The target is a bacterial ribosomal subunit interface protein, or possibly one domain of it. The binder is a helical minibinder of 88 residues.

Target sequence: MQIPLQITIRGAAHSEELETHIRNKARKLDEFFEHITSCRVVVEIPHKHQHQGKMYNVRIDIGVPGHEIVVNRDMNEDVYVALRDAFDAAKRQLEDYVRKFRGDVKTHEPKQRGEGAGLRAG

Starting binder: MIPEEIAEILNQRYLNAMVRLENTADKTKDPDLKRQALALMERLHLFVRDRRKEFERTDDEKEKRRIASLVEKYLDRAERIIARFEAQ

Structure prediction before any mutation:
Amino acid sequence: MQIPLQITIRGAAHSEELETHIRNKARKLDEFFEHITSCRVVVEIPHKHQHQGKMYNVRIDIGVPGHEIVVNRDMNEDVYVALRDAFDAAKRQLEDYVRKFRGDVKTHEPKQRGEGAGLRAG
Amino acid sequence: MIPEEIAEILNQRYLNAMVRLENTADKTKDPDLKRQALALMERLHLFVRDRRKEFERTDDEKEKRRIASLVEKYLDRAERIIARFEAQ
Repeated sequence: MQIPLQITIRGAAHSEELETHIRNKARKLDEFFEHITSCRVVVEIPHKHQHQGKMYNVRIDIGVPGHEIVVNRDMNEDVYVALRDAFDAAKRQLEDYVRKFRGDVKTHEPKQRGEGAGLRAG
Repeated sequence: MIPEEIAEILNQRYLNAMVRLENTADKTKDPDLKRQALALMERLHLFVRDRRKEFERTDDEKEKRRIASLVEKYLDRAERIIARFEAQ
């Protein structure tokens, strides 16, 4: 909620519930990584479908320190699925960035200590 | 009303239903209610996805109207279940 979030929806499928849903998903990304500096979500409903299938385009631009994560997803028919797929891809790319950003590598596990050493917060 | 206009209305109802179910699953602390909401989301998604593919692949208006009627009946039922979830 504190990050700049821009939502653009083009086409006839605009609804306030859809905007709220996008905002909620963007908020979950912000909770995952506190150094996100901006988020832009563009949903385009087909005004350029040249074939018979519908082409929903979802683009997500996420600003992070020193980098920009860009996700572009086409779905033929279901904007809810297109959004889910785009945000899933954005989260995966954000996870990869965060691991590199923090220098996190899988921790070398000690040999058999037997004390349930899984106390790390991850 | 032509079948394409009916499908647009049903698509908006589907989007609203999916959002309501996701909100239910996110907000509830009852694990049984969460499981039920997620299960209905998955079934609703798969049902509508299959019917949308059938709708787009046929040129027969009678078939399109039949498919839309199946979706409408499914949404009627799903929306009643969603309302019960929200009342808890």

The target's site spans two helical stretches, one carrying Glu17, Leu18, His21, Lys25 and Lys28, the other Val79, Tyr80, Val81 and Leu83. Nearby loops contribute Gln52, Lys54 and the acidic pair Glu77 and Asp78.

All structures and binding changes here are computed predictions, not laboratory observations. Each mutant is made from, and compared with, the best binder so far, called the parent.

## Mutant 1

Does Val19→Glu make this binder stickier to the target?

Result: No, it is predicted to be far less sticky. Val19, in the binder's first helix, rests against target His21, whereas the mutant has no reliable bound arrangement. A charged group probably suits this nonpolar contact poorly.

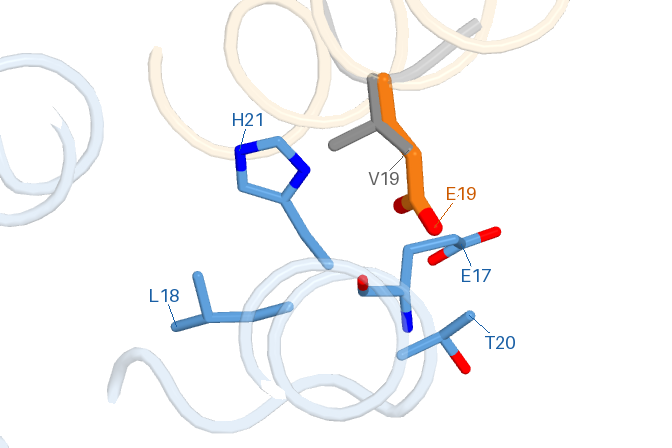
Val19→Glu overlaid on the parent's pose near target Glu17, Leu18 and His21, with the old side chain gray, the new one orange and target residues blue. In every panel, a dashed line is a polar contact in that particular model; a bond that most other predictions lack is treated as absent in the text.

## Mutant 2

How does Glu56→Asn look for binding?

Result: Promising: predicted binding improves. Glu56, in the binder's second helix, lies close to the likewise negative target Glu77. The binder shifts, and Asn56 only grazes target His51, Gln52, Gly53 and Glu77, so relief of repulsion is the likely benefit. This mutant becomes the parent.

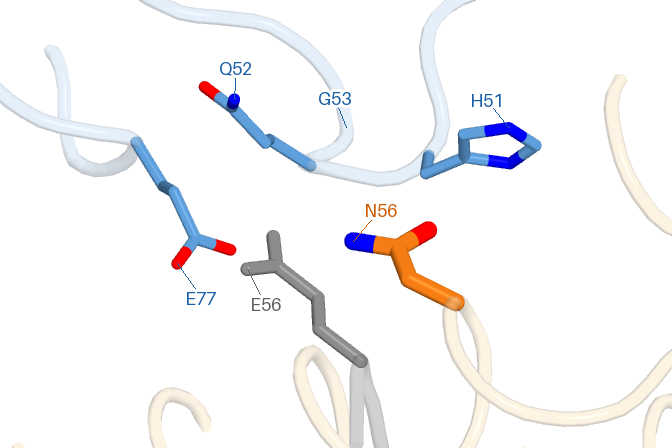
Glu56→Asn beside target His51, Gln52, Gly53 and Glu77.

## Mutant 3

Is the interaction likely to be reinforced by Val19→Asn?

Result: No, it is expected to be severely undermined. With the valine that meets target His21 gone, no convincing complex emerges. Neutral asparagine fails as glutamate does, suggesting that the trouble is lost hydrophobic packing rather than charge alone.

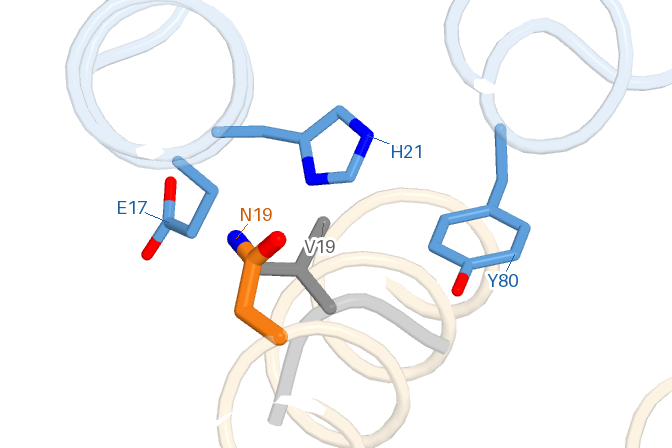
Val19→Asn near target Glu17, His21 and Tyr80.

## Mutant 4

Do Gln12→Asn and Arg52→Ala together make a better or a worse binder?

Result: A far worse one, by prediction. In the parent, first-helix Gln12 skims target Ala13, His14 and Ser15, while second-helix Arg52 lies against target Glu77. The mutant cannot be placed with confidence, and this pair alone does not show which replacement is responsible.

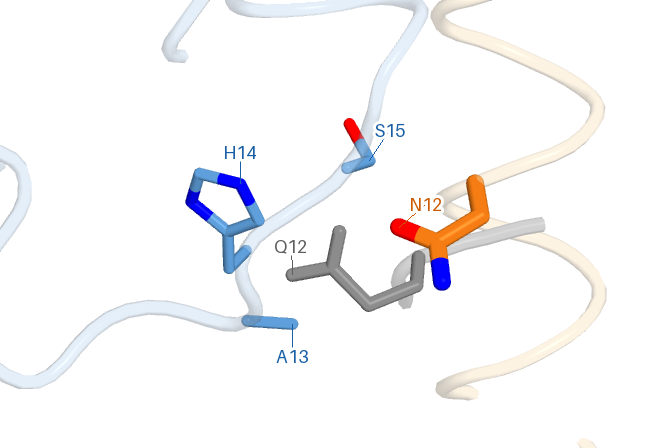
Gln12→Asn near target Ala13, His14 and Ser15.

## Mutant 5

With Arg52→Ala alone, would you call the binder stronger or weaker?

Result: Much weaker, as modelled. Again there is no dependable pose, so this replacement suffices to explain the previous loss. Alanine presumably cannot reach target Glu77, and it offers that acidic loop no positive charge.

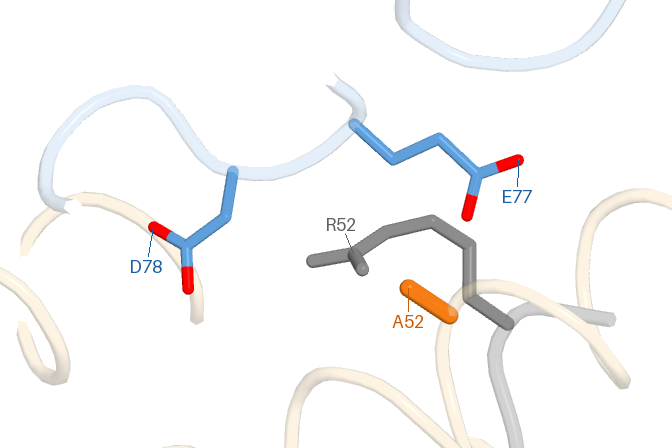
Arg52→Ala beside target Glu77 and Asp78.

## Mutant 6

Does Glu22→Gly give better affinity than the parent has?

Result: No, predicted affinity is far poorer. Glu22, in the binder's first helix, forms a salt bridge with target Lys25 and both touches and hydrogen-bonds to target Tyr80. The mutant's placement is uncertain. Glycine has no side chain for these contacts and may also loosen the helix.

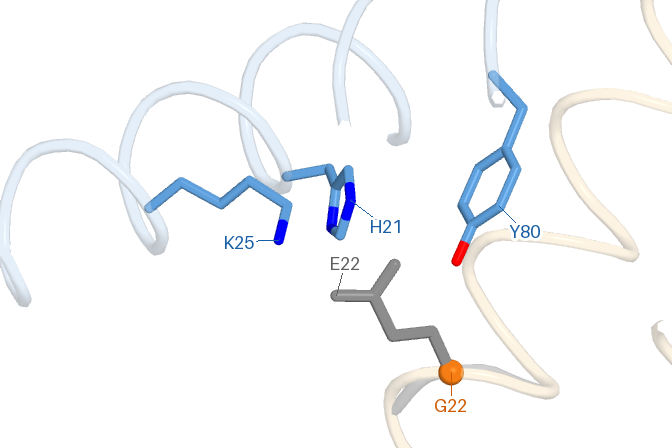
Glu22→Gly overlaid on the parent's pose near target His21, Lys25 and Tyr80.

## Mutant 7

Does Leu15→Phe make the binder stickier?

Result: Yes, it is predicted to be far stickier. Leu15, in the binder's first helix, nestles against target Leu18, Val79 and Tyr80. Phenylalanine keeps these partners and adds target Glu17, His21 and Leu83, so its ring seems to fill this largely hydrophobic pocket more completely.

Elsewhere, target Tyr80 gains packing from binder Val19 and loses it from binder Glu22, and binder Asn11 gives up a hydrogen bond to target Tyr56. Phe15 is carried forward alongside Asn56.

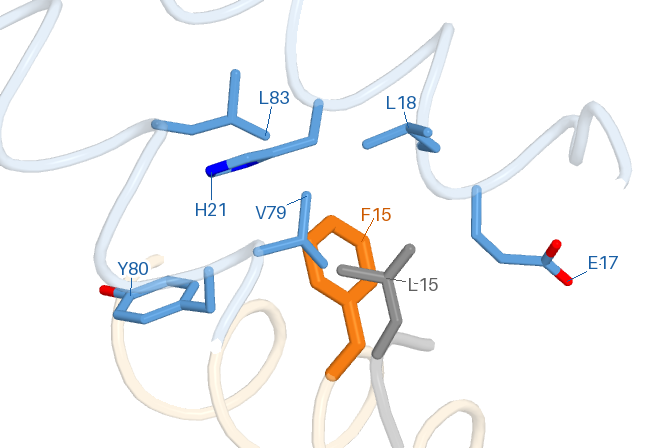
Leu15→Phe among target Glu17, Leu18, His21, Val79, Tyr80 and Leu83.

## Mutant 8

How does Glu22→Arg look for binding?

Result: Poor; computed binding deteriorates sharply. The parent's glutamate pairs with target Lys25 and hydrogen-bonds to target Tyr80, while the mutant finds no trustworthy pose. Arginine probably repels the lysine, and the glycine result suggests that losing the acid is costly in itself.

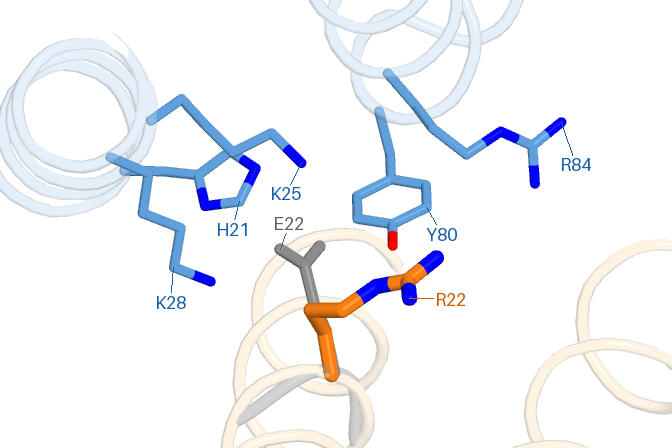
Glu22→Arg overlaid on the parent's pose near target Lys25, Lys28, Tyr80 and Arg84.

## Mutant 9

Are Phe15→Tyr and Asn56→Gln likely to reinforce the interaction?

Result: No, they are expected to undermine it badly. Of the pocket around binder Phe15, tyrosine retains only target Val79. Binder Asn56 leans on target Gln52, but glutamine has no lasting partner. The pose shifts, and binder Arg52 gains a salt bridge to target Asp78. The tyrosine hydroxyl may fit the pocket poorly, although neither replacement is tested alone.

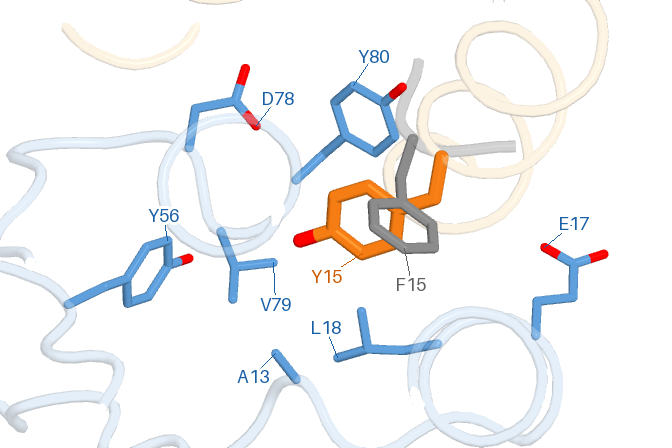
Phe15→Tyr near target Glu17, Leu18, Val79 and Tyr80.

## Mutant 10

Does Arg52→Lys turn this into a better or a worse binder?

Result: A worse binder, according to the prediction. In this parent, Arg52 lies against target Glu77 and Asp78. Lysine instead hydrogen-bonds to the backbone of Glu77, while binder Asn56 gains contact with target His51. Positive charge apparently cannot fully substitute for arginine's broad, flat end.

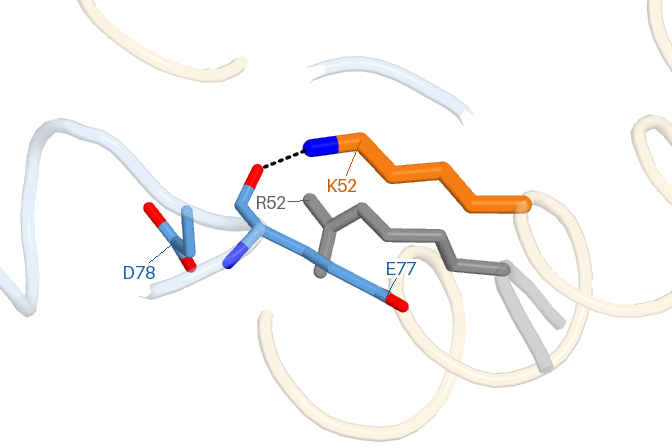
Arg52→Lys beside target Glu77 and Asp78.

## Mutant 11

With Asp30→Ser, would you call the binder stronger or weaker?

Result: Neither; predicted binding is comparable. Position 30 sits in a binder loop, where neither side chain consistently reaches the target. The parent keeps its aspartate.

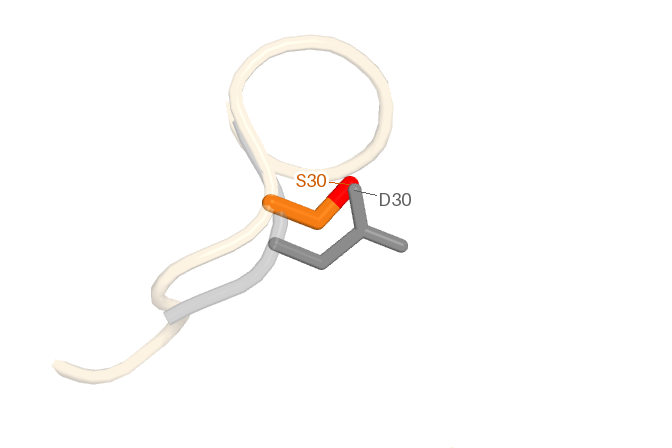
Asp30→Ser, with no target residue close enough to draw.

## Mutant 12

Do Phe15→Arg and Arg52→Lys give better affinity than the parent has?

Result: No, modelled affinity is much poorer. The parent's Phe15 occupies the hydrophobic pocket and its Arg52 meets the acidic loop, but the mutant has no credible docking position. Lysine alone costs less, which suggests that putting a charge into the pocket adds to the damage.

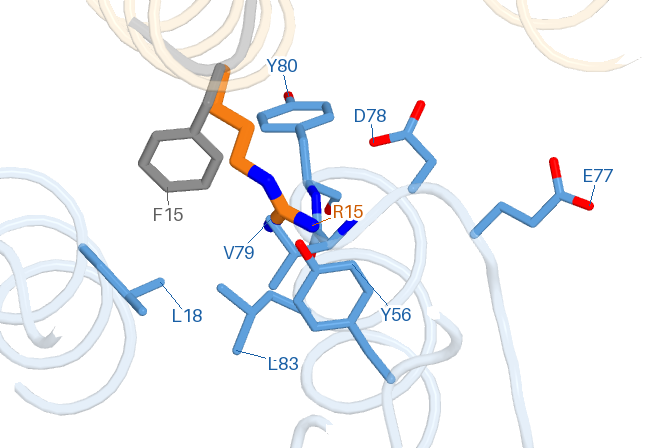
Phe15→Arg overlaid on the parent's pose near target Leu18, Val79, Tyr80 and Leu83.

## Mutant 13

Does Met18→Tyr make the binder stickier?

Result: No, it is computed to be far less sticky. Met18, in the binder's first helix, presses against target Tyr80; with tyrosine, the complex is poorly defined. A rigid ring may not fit where flexible methionine does.

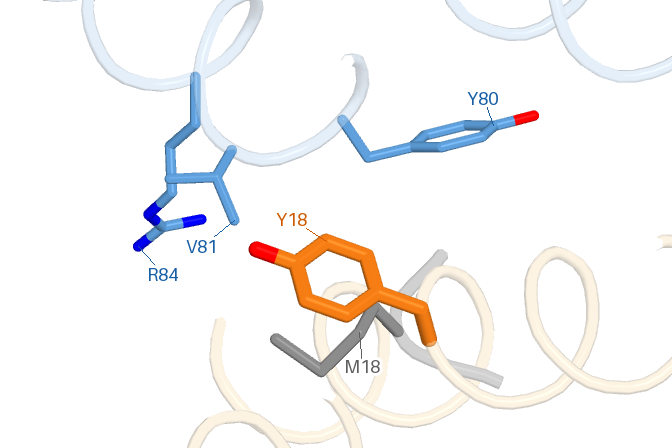
Met18→Tyr near target Tyr80, Val81 and Arg84.

## Mutant 14

How does Arg52→Tyr look for binding?

Result: Poor; predicted binding falls steeply. Arginine touches target Glu77 and Asp78, whereas tyrosine keeps only Glu77. Bulk without positive charge seems inadequate beside these acids.

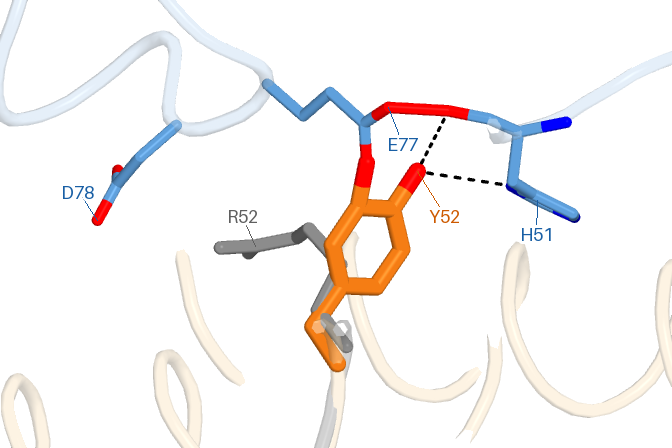
Arg52→Tyr near target His51, Glu77 and Asp78.

## Mutant 15

Is the interaction likely to be reinforced by Arg52→His?

Result: No, it is expected to be greatly undermined. Arginine's contacts with target Glu77 and Asp78 disappear, and nothing persistent replaces them. Histidine, shorter and mostly neutral, probably lacks both the reach and the charge.

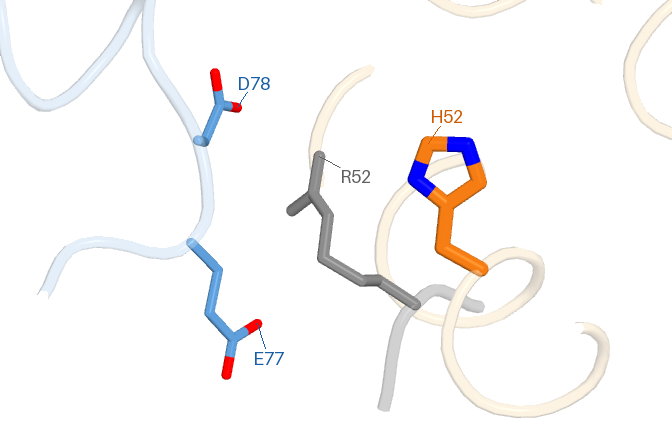
Arg52→His beside target Glu77 and Asp78.

## Mutant 16

Do His45→Tyr and Lys53→Arg make a better or a worse binder?

Result: A better binder, as modelled. Both positions lie in the binder's second helix. His45 only brushes target Asp78 and Val81, whereas tyrosine settles against Val81. Lys53 has no regular target partner, whereas arginine lies against target Glu77 and forms a salt bridge with it. Either replacement or both could supply the gain, and both are carried forward.

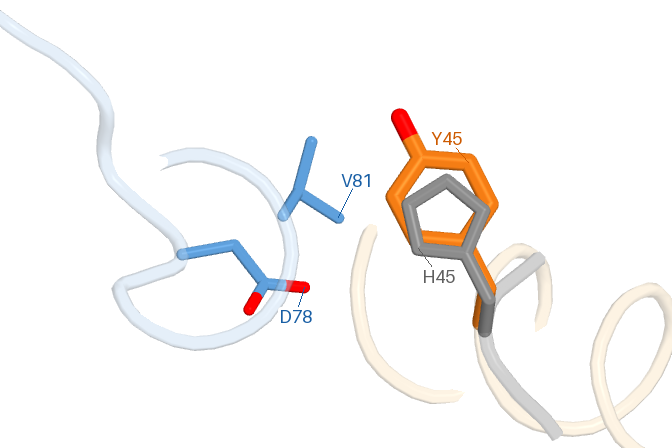
His45→Tyr near target Asp78 and Val81.

## Mutant 17

With Gln12→Asn alone, would you call the binder stronger or weaker?

Result: Neither; computed binding stays about the same. Neither side chain holds a target contact here, consistent with Arg52→Ala causing the loss in mutant 4. The parent keeps Gln12.

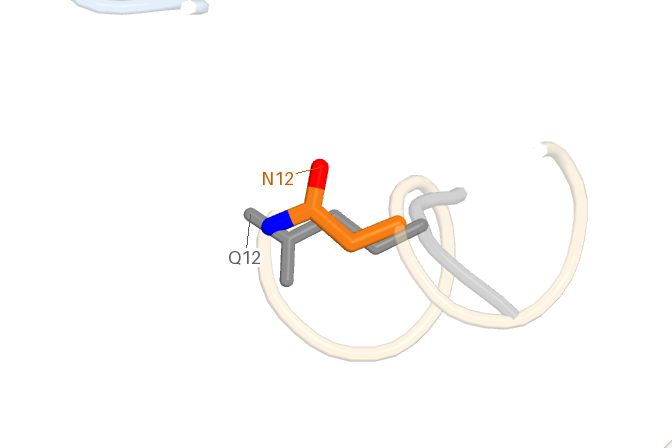
Gln12→Asn, with no target residue near enough to show.

## The overall best design

Mutant 16 is the best design, carrying Leu15→Phe, His45→Tyr, Lys53→Arg and Glu56→Asn. It is predicted to bind far better than the starting binder, and its interface is modelled with confidence.

Final sequence: MIPEEIAEILNQRYFNAMVRLENTADKTKDPDLKRQALALMERLYLFVRDRRREFNRTDDEKEKRRIASLVEKYLDRAERIIARFEAQ

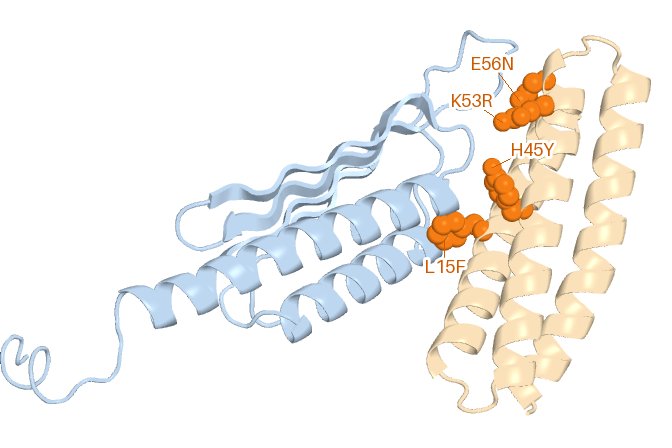
The whole final complex, with the target pale blue, the binder pale orange and side chains that differ from the start as orange spheres.

## What this target wants

The predictions favor a hydrophobic center bordered by complementary charges. On the binder's first helix, that means phenylalanine at 15 for the pocket lined by target Leu18, Val79, Tyr80 and Leu83, flexible methionine at 18 against target Tyr80, and nonpolar valine at 19 against target His21 and Tyr80. Binder Glu22 supplies the acid for target Lys25 and a hydrogen bond to target Tyr80.

Binder Glu8 and Asp26 also pair with target Lys54 and Lys28, respectively, and binder Tyr14 hydrogen-bonds to target Asp78, though no mutant tests these contacts.

On the binder's second helix, the predictions favor arginine at 52 facing the acidic loop and neutral asparagine at 56 beside target Gln52. Binder Tyr45 and Arg53 are favored as a pair, meeting target Val81 and Glu77.

They disfavor polar residues at binder position 19, tyrosine at 18, loss of the acid at 22, an acid at 56 and, less certainly, a hydroxyl or charge at 15. At 52, even lysine is predicted to fall short of arginine.